The starting design is a nanobody of 121 residues, modelled with all three CDR loops against a largely helical surface of its target, a DUF1493 family protein from Pseudomonas.

Target sequence: MSLKTAINLDLGCDGADAEQLMQELEELFVIDFIDYDAYRYFQPEGYDVFLKRRAKGRGDKIPLTIGMLYQAIKAKRWDTQELESL

Starting nanobody: DVQLQESGGGSVQAGGSLTLSCTASGLTDRILAVGWYRQAPGKERELIATIIGRRAKIYKDSVQGRFIITRDNTGDNTKSTVTLQMNRLKPEDTAVYYCNTFDLYTEQETWGQGTRVTVSS

A model of the two together, with the target as the first chain:
């Protein structure tokens, strides 16, 4: 894996797993997640029972990369505009 | 500077189990993600399991349901152990297994030296 590997799009991390991960990161590294919007990266839980009806293959979800996670840890803050410009 | 050491490889009959360990030393509180890769003879190295933090676990389809990745930070703060429990092993699981991480502060990828797993039919 690399800093450009997307946990949602490349590794298949879903919204429930991501919610637990973000809680863990907040607790371990004391990160301010007030700017974090999970819907930018993941579908709501349960929505996948109708999965193909979303715009699959159109890139509707933004990659959430390993590099974004590390940068948020270093900054102690999730800044959506800054992280998505990486 | 994080250093990784794999252990637990060996030979086993098909249907058997092995547990691999990846012990990280150094500034291990700086490790977010650990991946297990394998490389079969003549093949490219492939990522088969990832743990992010302690709870987010992602598996390649070929090992899903058979392999279990866990992370344990017990003991002193200078060590972290990530294990790969491999169950219902098949001959196609024969490979050299590597663990890998990305060090938060050096911003460098770190690899172990590998541990060989041989599964006989």
């Amino acid at each position: 894996m690399s800093l450009k590997t997307a946990i949602n799009l490349d590794l298949g991390c879903d919204g429930a797993d991501a919610e637990q991960l973000m809680q863990e990161l907040e607790e371990l590294f004391v990160i301010d997640f007030i700017d974090y919007d999970a819907y930018r990266y993941f579908q709501p839980e349960g929505y996948d029972v109708f999965l193909k009806r979303r715009a699959k293959g159109r890139g509707d979800k933004i990659p959430l990369t390993i590099g974004m996670l590390y940068q948020a840890i270093k900054a102690k803050r999730w800044d959506t505009q800054e992280l998505e410009s990486l | 500077d994080v250093q990784l050491q794999e252990s637990g490889g060996g030979s086993v009959q098909a249907g058997g189990s092995l547990t691999l360990s990846c012990t990280a030393s150094g500034l291990t509180d700086r490790i977010l993600a650990v991946g297990w890769y394998r490389q079969a003879p003549g093949k490219e190295r492939e990522l088969i399991a990832t743990i992010i933090g302690r709870r987010a676990k992602i598996y390649k389809d070929s090992v899903q349901g058979r392999f279990i990745i866990t992370r344990d930070n017990t003991g002193d703060n200078t060590k972290s152990t990530v294990t790969l429990q491999m169950n219902r092993l098949k001959p196609e699981d024969t490979a050299v297994y590597y663990c890998n991480t990305f060090d938060l502060y050096t911003e460098q990828e770190t690899w172990g030296q590998g541990t060989r797993v041989t599964v006989s039919s």

Residues are numbered sequentially along each chain, not by an antibody scheme. In CDR1, Leu32 rests on the target's Leu69, Tyr70 and Ile73, while Ala33 meets target Met1, whose backbone forms a hydrogen bond with the nanobody's framework Tyr37. In CDR2, Ile52 lies against target Ile7 and Leu21, Ala56 against target Leu21, and Ile58 against target Leu11 and Cys13. The backbone of Arg54, in the same loop, hydrogen-bonds to target Glu24. CDR3 sets Phe102 on target Leu3 and Tyr70, places Leu104 on target Tyr70 and Ile73, and pairs Glu107 with target Lys74 in a salt bridge.

However plausible they look, the structures and binding effects here are all computed, not measured.

## Gly35 to Ala

The first mutant changes Gly35 to Ala in CDR1, and predicted binding is unchanged. Glycine only grazes the target's Met1, and the added methyl group does no more. Binder Arg54 picks up a contact with target Leu28, to no evident benefit, so the starting design remains the current lead.

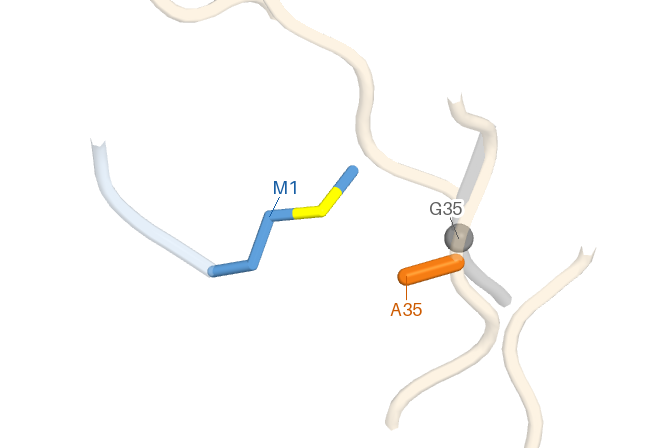
Gly35 to Ala beside target Met1, with the old side chain in gray, the new one in orange and the target in blue. Only one of the repeated predictions is pictured each time, with dashes for its possible hydrogen bonds; some don't hold up in repeat predictions, and the text doesn't count them.

## Ile58 to Val

Shortening Ile58 to Val in CDR2 leaves predicted binding about the same. Valine is still branched and hydrophobic, and it still reaches the target's Leu11 and Cys13, which appears to be enough in this design.

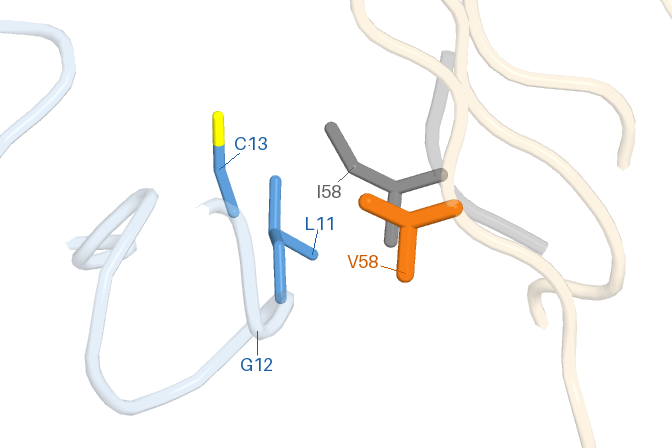
Ile58 to Val, with target Leu11, Gly12 and Cys13.

## Gly53 to Ala

Changing Gly53 to Ala in CDR2 makes no real difference to predicted binding. Where glycine brushes the target's Leu21 and Glu24, alanine settles against Glu24. A methyl group beside a charged side chain probably buries too little nonpolar surface to matter.

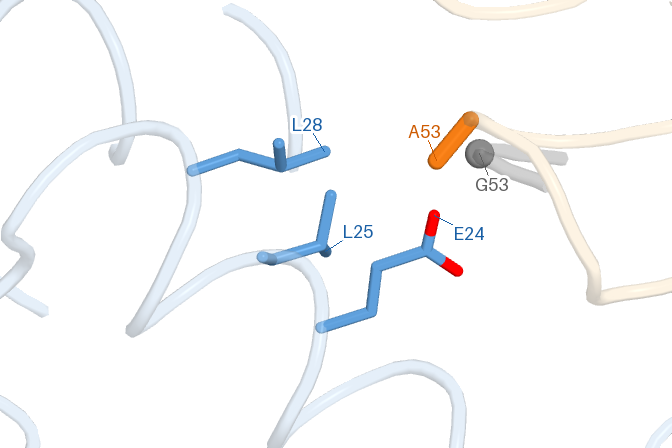
Gly53 to Ala near target Glu24, Leu25 and Leu28.

## Ala56 to Ser

With Ala56 to Ser, also in CDR2, predicted binding holds steady. Serine adds a hydroxyl but sits on target Leu21 as alanine does. Binder Arg54 and Arg55 gain contacts with target Leu28 and Glu24 respectively, and the backbone of binder Leu32 hydrogen-bonds to target Tyr70. Extra contacts in a model do not always make a better design.

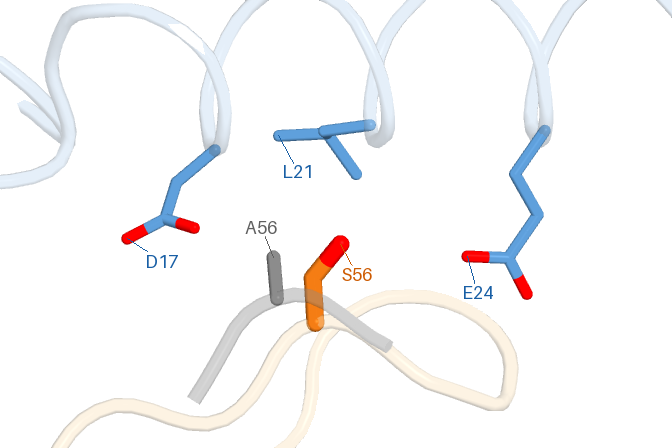
Ala56 to Ser, with target Asp17, Leu21 and Glu24.

## Arg30 to Leu

This mutant takes Arg30 to Leu in CDR1, and predicted binding is unchanged. Arginine has no stable contact with the target, and leucine only skims its Tyr70, so the position seems too peripheral to reward a hydrophobic residue. Binder Leu32 gains a backbone hydrogen bond to that tyrosine, while binder Leu104 loses touch with target Ile73.

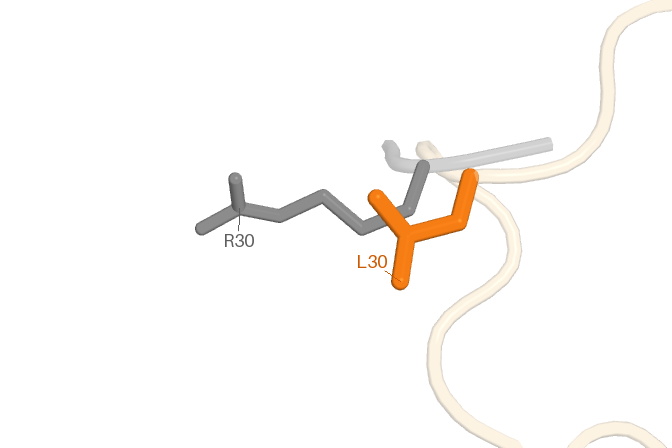
Arg30 to Leu, with no target residue near enough to be drawn.

## Ile52 to Lys and Arg55 to His

Two CDR2 mutations come together, Ile52 to Lys and Arg55 to His, and predicted binding is sharply reduced. In the current lead, Ile52 nestles against the target's Ile7 and Leu21, while Arg55 makes only glancing contact with target Gln20 and Glu24.

The mutant cannot be placed reliably on the target, so its contacts are unknown. Forcing a charged lysine into a hydrophobic patch is a likely cause, since burying an unpaired charge is costly, but neither mutation is tested alone.

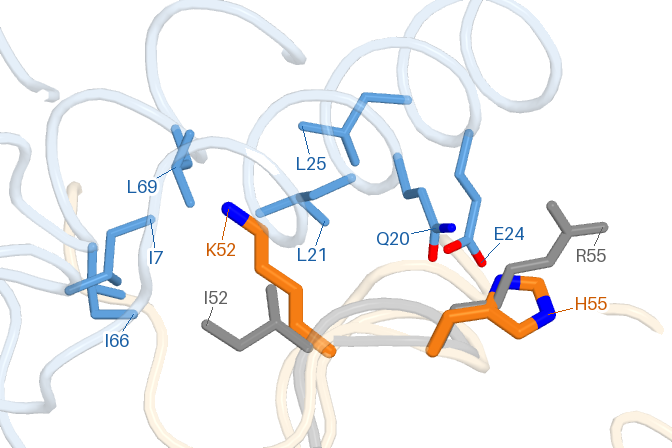
Ile52 to Lys and Arg55 to His, laid onto the earlier design's pose, with target residues including Ile7, Gln20, Leu21 and Glu24.

## Ile58 to Val and Leu104 to Pro

Pairing Ile58 to Val with Leu104 to Pro in CDR3 leaves predicted binding where it was. Valine keeps target Leu11 but loses Cys13, and proline keeps target Tyr70 but loses Ile73. Binder Leu32 gains a backbone hydrogen bond to target Tyr70. That bond may compensate, or the lost contacts may be worth little here.

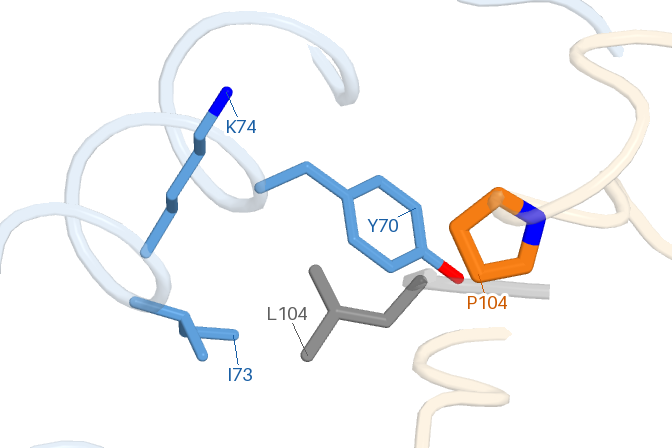
Leu104 to Pro, with target Tyr70, Ile73 and Lys74.

## Ile52 to Leu

The mutation Ile52 to Leu has no appreciable effect on predicted binding. Leucine is the same size as isoleucine, branches one carbon farther out, and meets the same target residues, Ile7 and Leu21. The starting design seems able to accommodate either shape.

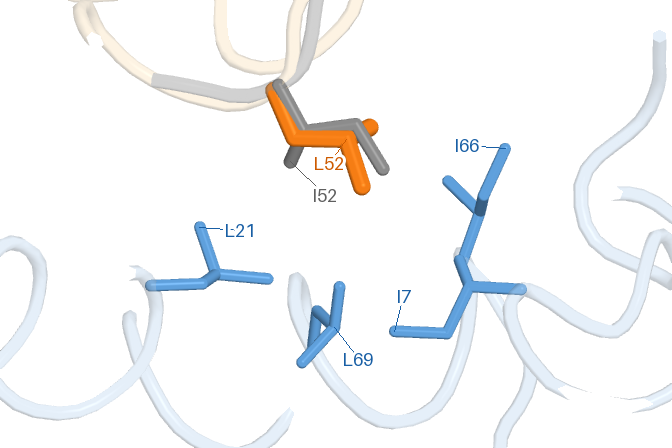
Ile52 to Leu among target Ile7, Leu21, Ile66 and Leu69.

## Gly53 to Ser and Leu104 to Arg

When Gly53 to Ser is combined with Leu104 to Arg, predicted binding is unchanged. Serine turns a faint contact with target Glu24 into a hydrogen bond, and arginine stays on target Tyr70 but gives up Ile73.

Elsewhere, binder Leu32 and Asn100 gain hydrogen bonds to target Tyr70 and Met1 respectively, and binder Arg55 leans on target Glu24. The salt bridge from binder Glu107 to target Lys74 disappears, so gains and losses may cancel.

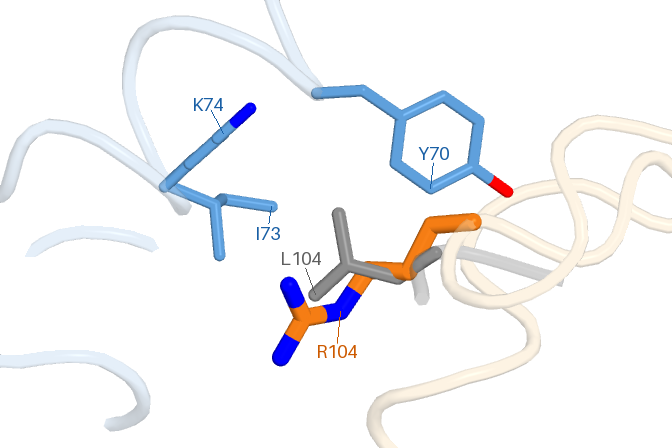
Leu104 to Arg beside target Tyr70, Ile73 and Lys74.

## Ile52 to Ala and Leu104 to Ile

A mutant carrying Ile52 to Ala and Leu104 to Ile shows reduced predicted binding. Alanine no longer reaches target Ile7 and only brushes Leu21 and Glu24, while the new isoleucine keeps target Tyr70 but not Ile73. Other mutants lose that Ile73 contact without harm, which points toward the missing bulk at binder position 52, although this pair cannot prove it.

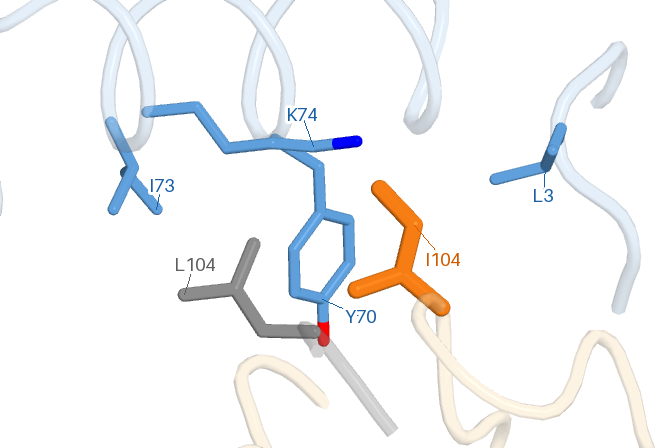
Leu104 to Ile, with target Leu3, Tyr70, Ile73 and Lys74.

## Gly53 to Thr

After Gly53 to Thr, predicted binding stays level. Threonine does much more than glycine, hydrogen-bonding to target Glu24 and fitting against it, Leu25 and Leu28, while binder Leu104 slips off target Ile73. The richer contacts bring no net advantage, and the starting design is still the current lead.

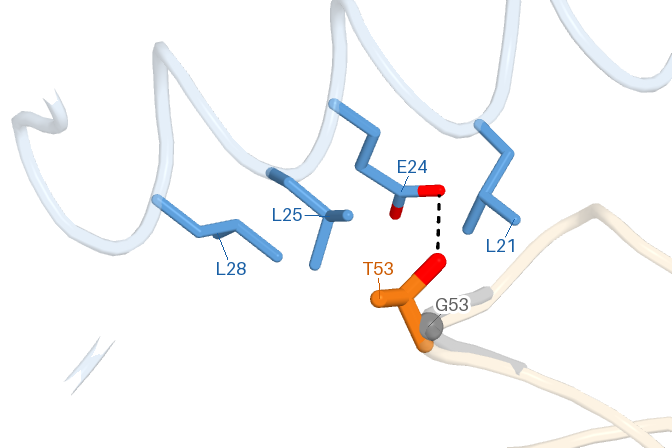
Gly53 to Thr, with target Leu21, Glu24, Leu25 and Leu28.

## Ala33 to Ile

Enlarging Ala33 to Ile in CDR1 improves predicted binding. Alanine reaches only the target's Met1, whereas isoleucine spans Met1, Ile66 and Tyr70. The larger side chain probably fills a hydrophobic space that alanine leaves open, shielding more of it from water. Binder Leu47 also comes to rest on target Met1, though binder Leu32 loses target Ile73. This mutant becomes the current lead, and Ile33 is carried forward.

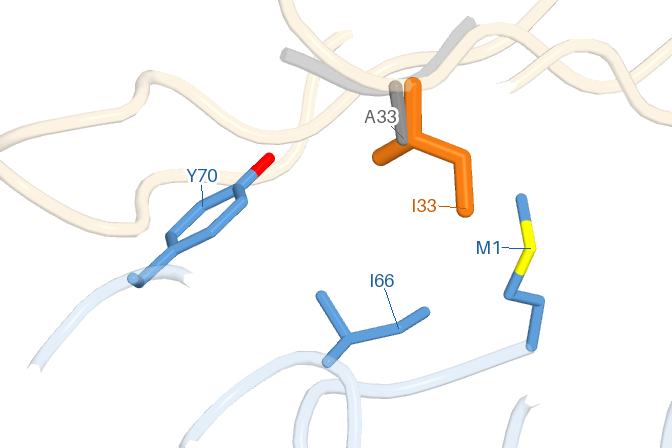
Ala33 to Ile, with target Met1, Ile66 and Tyr70.

## Tyr105 to Leu

On the new lead, Tyr105 to Leu in CDR3 leaves predicted binding unchanged. Tyrosine lies along target Lys74 and also makes a backbone hydrogen bond to it. Leucine keeps only the hydrogen bond, suggesting that the ring contributes little. The current lead retains its tyrosine.

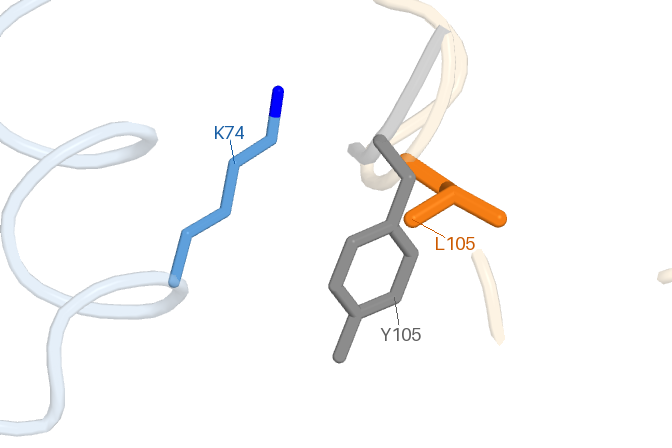
Tyr105 to Leu next to target Lys74.

## Ile52 to Leu, with Ile33 in place

Ile52 to Leu returns, and this time predicted binding is reduced. Leucine still contacts target Ile7 and Leu21, but a salt bridge that binder Arg54 makes with target Glu24 in the current lead is lost. With Ile33 present, there may be less room to absorb a change in branching without disturbing CDR2. Ile52 stays.

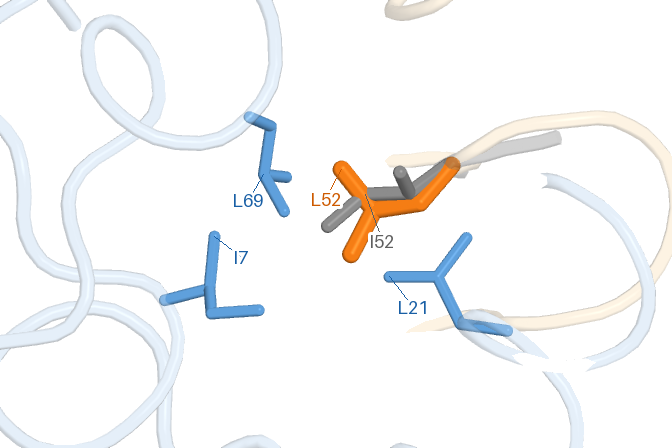
Ile52 to Leu, with target Ile7, Leu21 and Leu69.

## Ile58 to Val, with Ile33 in place

Repeating Ile58 to Val on the current lead reduces predicted binding. Valine keeps target Leu11 and Cys13, and the losses turn up elsewhere: binder Ile33 parts from target Tyr70, and binder Leu47 from target Met1, although binder Arg54 gains packing against target Glu24. Perhaps the shorter side chain lets the nanobody settle differently. The mutation is dropped, a reminder that a change tolerated in one design can be costly in the next.

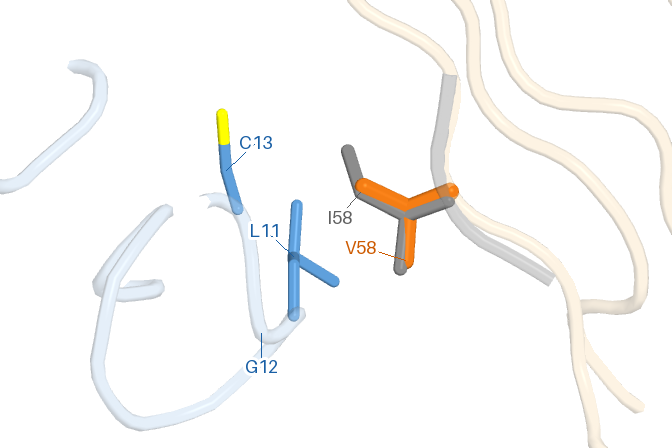
Ile58 to Val beside target Leu11, Gly12 and Cys13.

## Phe102 to Leu

With Phe102 to Leu in CDR3, predicted binding is improved. Leucine preserves phenylalanine's contacts with target Ser2, Leu3 and Tyr70, including the backbone hydrogen bond to Tyr70, but gives up Met1. Binder Glu109 gains a hydrogen bond to the backbone of target Met1, and binder Ile58 now reaches target Gly12. Meanwhile, binder Leu47 leaves target Met1 and binder Arg54 loses its salt bridge.

These mixed changes do not clearly explain the gain, though a smaller side chain may simply fit more comfortably. The current lead now carries Ile33 and Leu102.

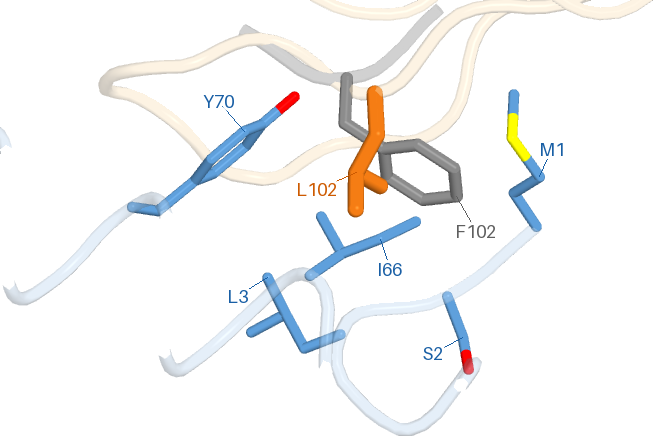
Phe102 to Leu, with target Met1, Ser2, Leu3, Ile66 and Tyr70.

## Ala56 to Ser, with Ile33 and Leu102 in place

Ala56 to Ser is tried on this lead, and predicted binding is essentially the same. Serine takes alanine's place against target Leu21, and binder Ile58 loses its contact with target Gly12. Either small residue seems to serve, and the current lead does not change.

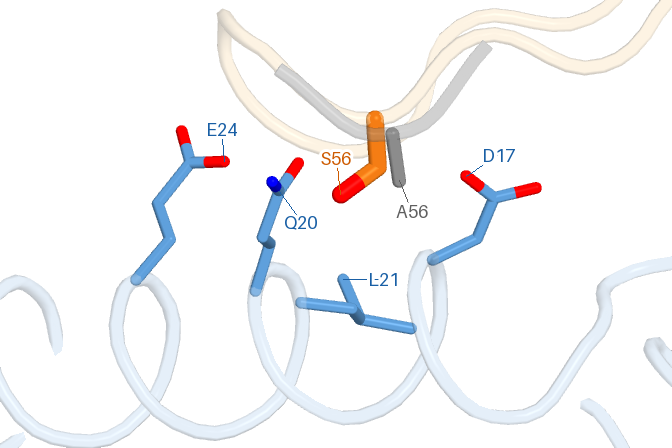
Ala56 to Ser near target Asp17, Gln20, Leu21 and Glu24.

## Ala56 to Ser and Ile58 to Phe

Combining Ala56 to Ser with Ile58 to Phe gives improved predicted binding. Serine stays on target Leu21. Where isoleucine covers target Leu11, Gly12 and Cys13, phenylalanine covers Leu11 and Cys13 and extends to Asp17, and binder Thr50 joins it on Leu11.

Because serine alone makes no difference on the same lead, phenylalanine is the likely source of the gain, perhaps because its broad ring covers this patch better. It is never tested without the serine, however, and both mutations are kept.

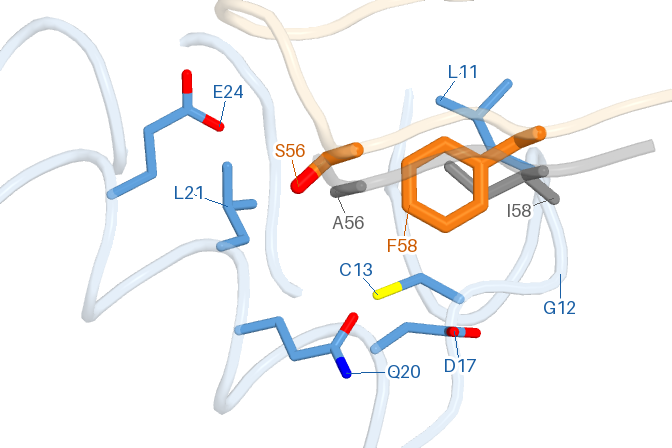
Ile58 to Phe and Ala56 to Ser, with target residues including Leu11, Cys13, Asp17 and Leu21.

## The final design and what the target favors

The best design overall combines Ala33 to Ile, Ala56 to Ser, Ile58 to Phe and Phe102 to Leu. Its predicted binding is greatly improved over the start, and its interface is modelled with confidence.

Final nanobody: DVQLQESGGGSVQAGGSLTLSCTASGLTDRILIVGWYRQAPGKERELIATIIGRRSKFYKDSVQGRFIITRDNTGDNTKSTVTLQMNRLKPEDTAVYYCNTLDLYTEQETWGQGTRVTVSS

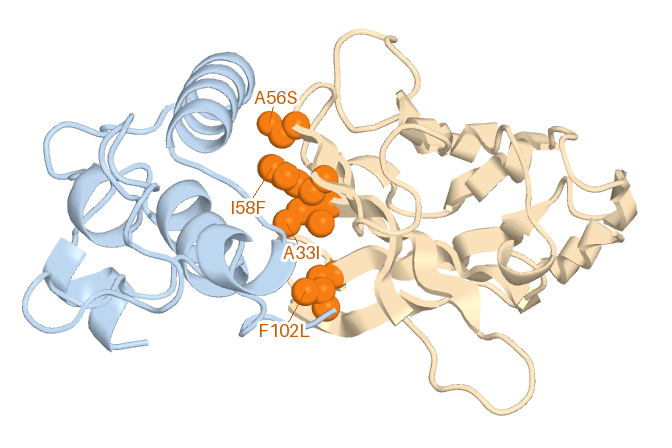
The whole final complex, with the target in pale blue, the binder in pale orange and the side chains that differ from the start as orange spheres.

The predictions favor well-fitted hydrophobic side chains at binder positions 33, 52, 58 and 102. Position 33 does better with isoleucine, which bridges target Met1, Ile66 and Tyr70. At position 52, facing target Leu21, nothing tried beats isoleucine. Position 58 favors an aromatic ring across target Leu11, Cys13 and Asp17. Bigger is not always better, since position 102, beside the target's N-terminus and Tyr70, prefers leucine to phenylalanine.

Polar contacts surround these residues in the final model. Binder Tyr37, Asn100 and Glu109 hydrogen-bond to the backbone of target Met1, the CDR2 backbone holds target Glu24, and binder Arg55 and Glu107 form salt bridges with target Glu27 and Lys74 respectively. Their individual value is not isolated. Binder position 56 accepts alanine or serine, and the changes tried at positions 30, 35, 53, 104 and 105 bring no predicted gain.

The predictions argue against a charged or very small residue at binder position 52, though that evidence comes from double mutants. Once Ile33 is in place, they also disfavor changes as mild as leucine at 52 or valine at 58. What they favor is keeping the target's hydrophobic patches covered, with each side chain matched to its site in shape as well as size.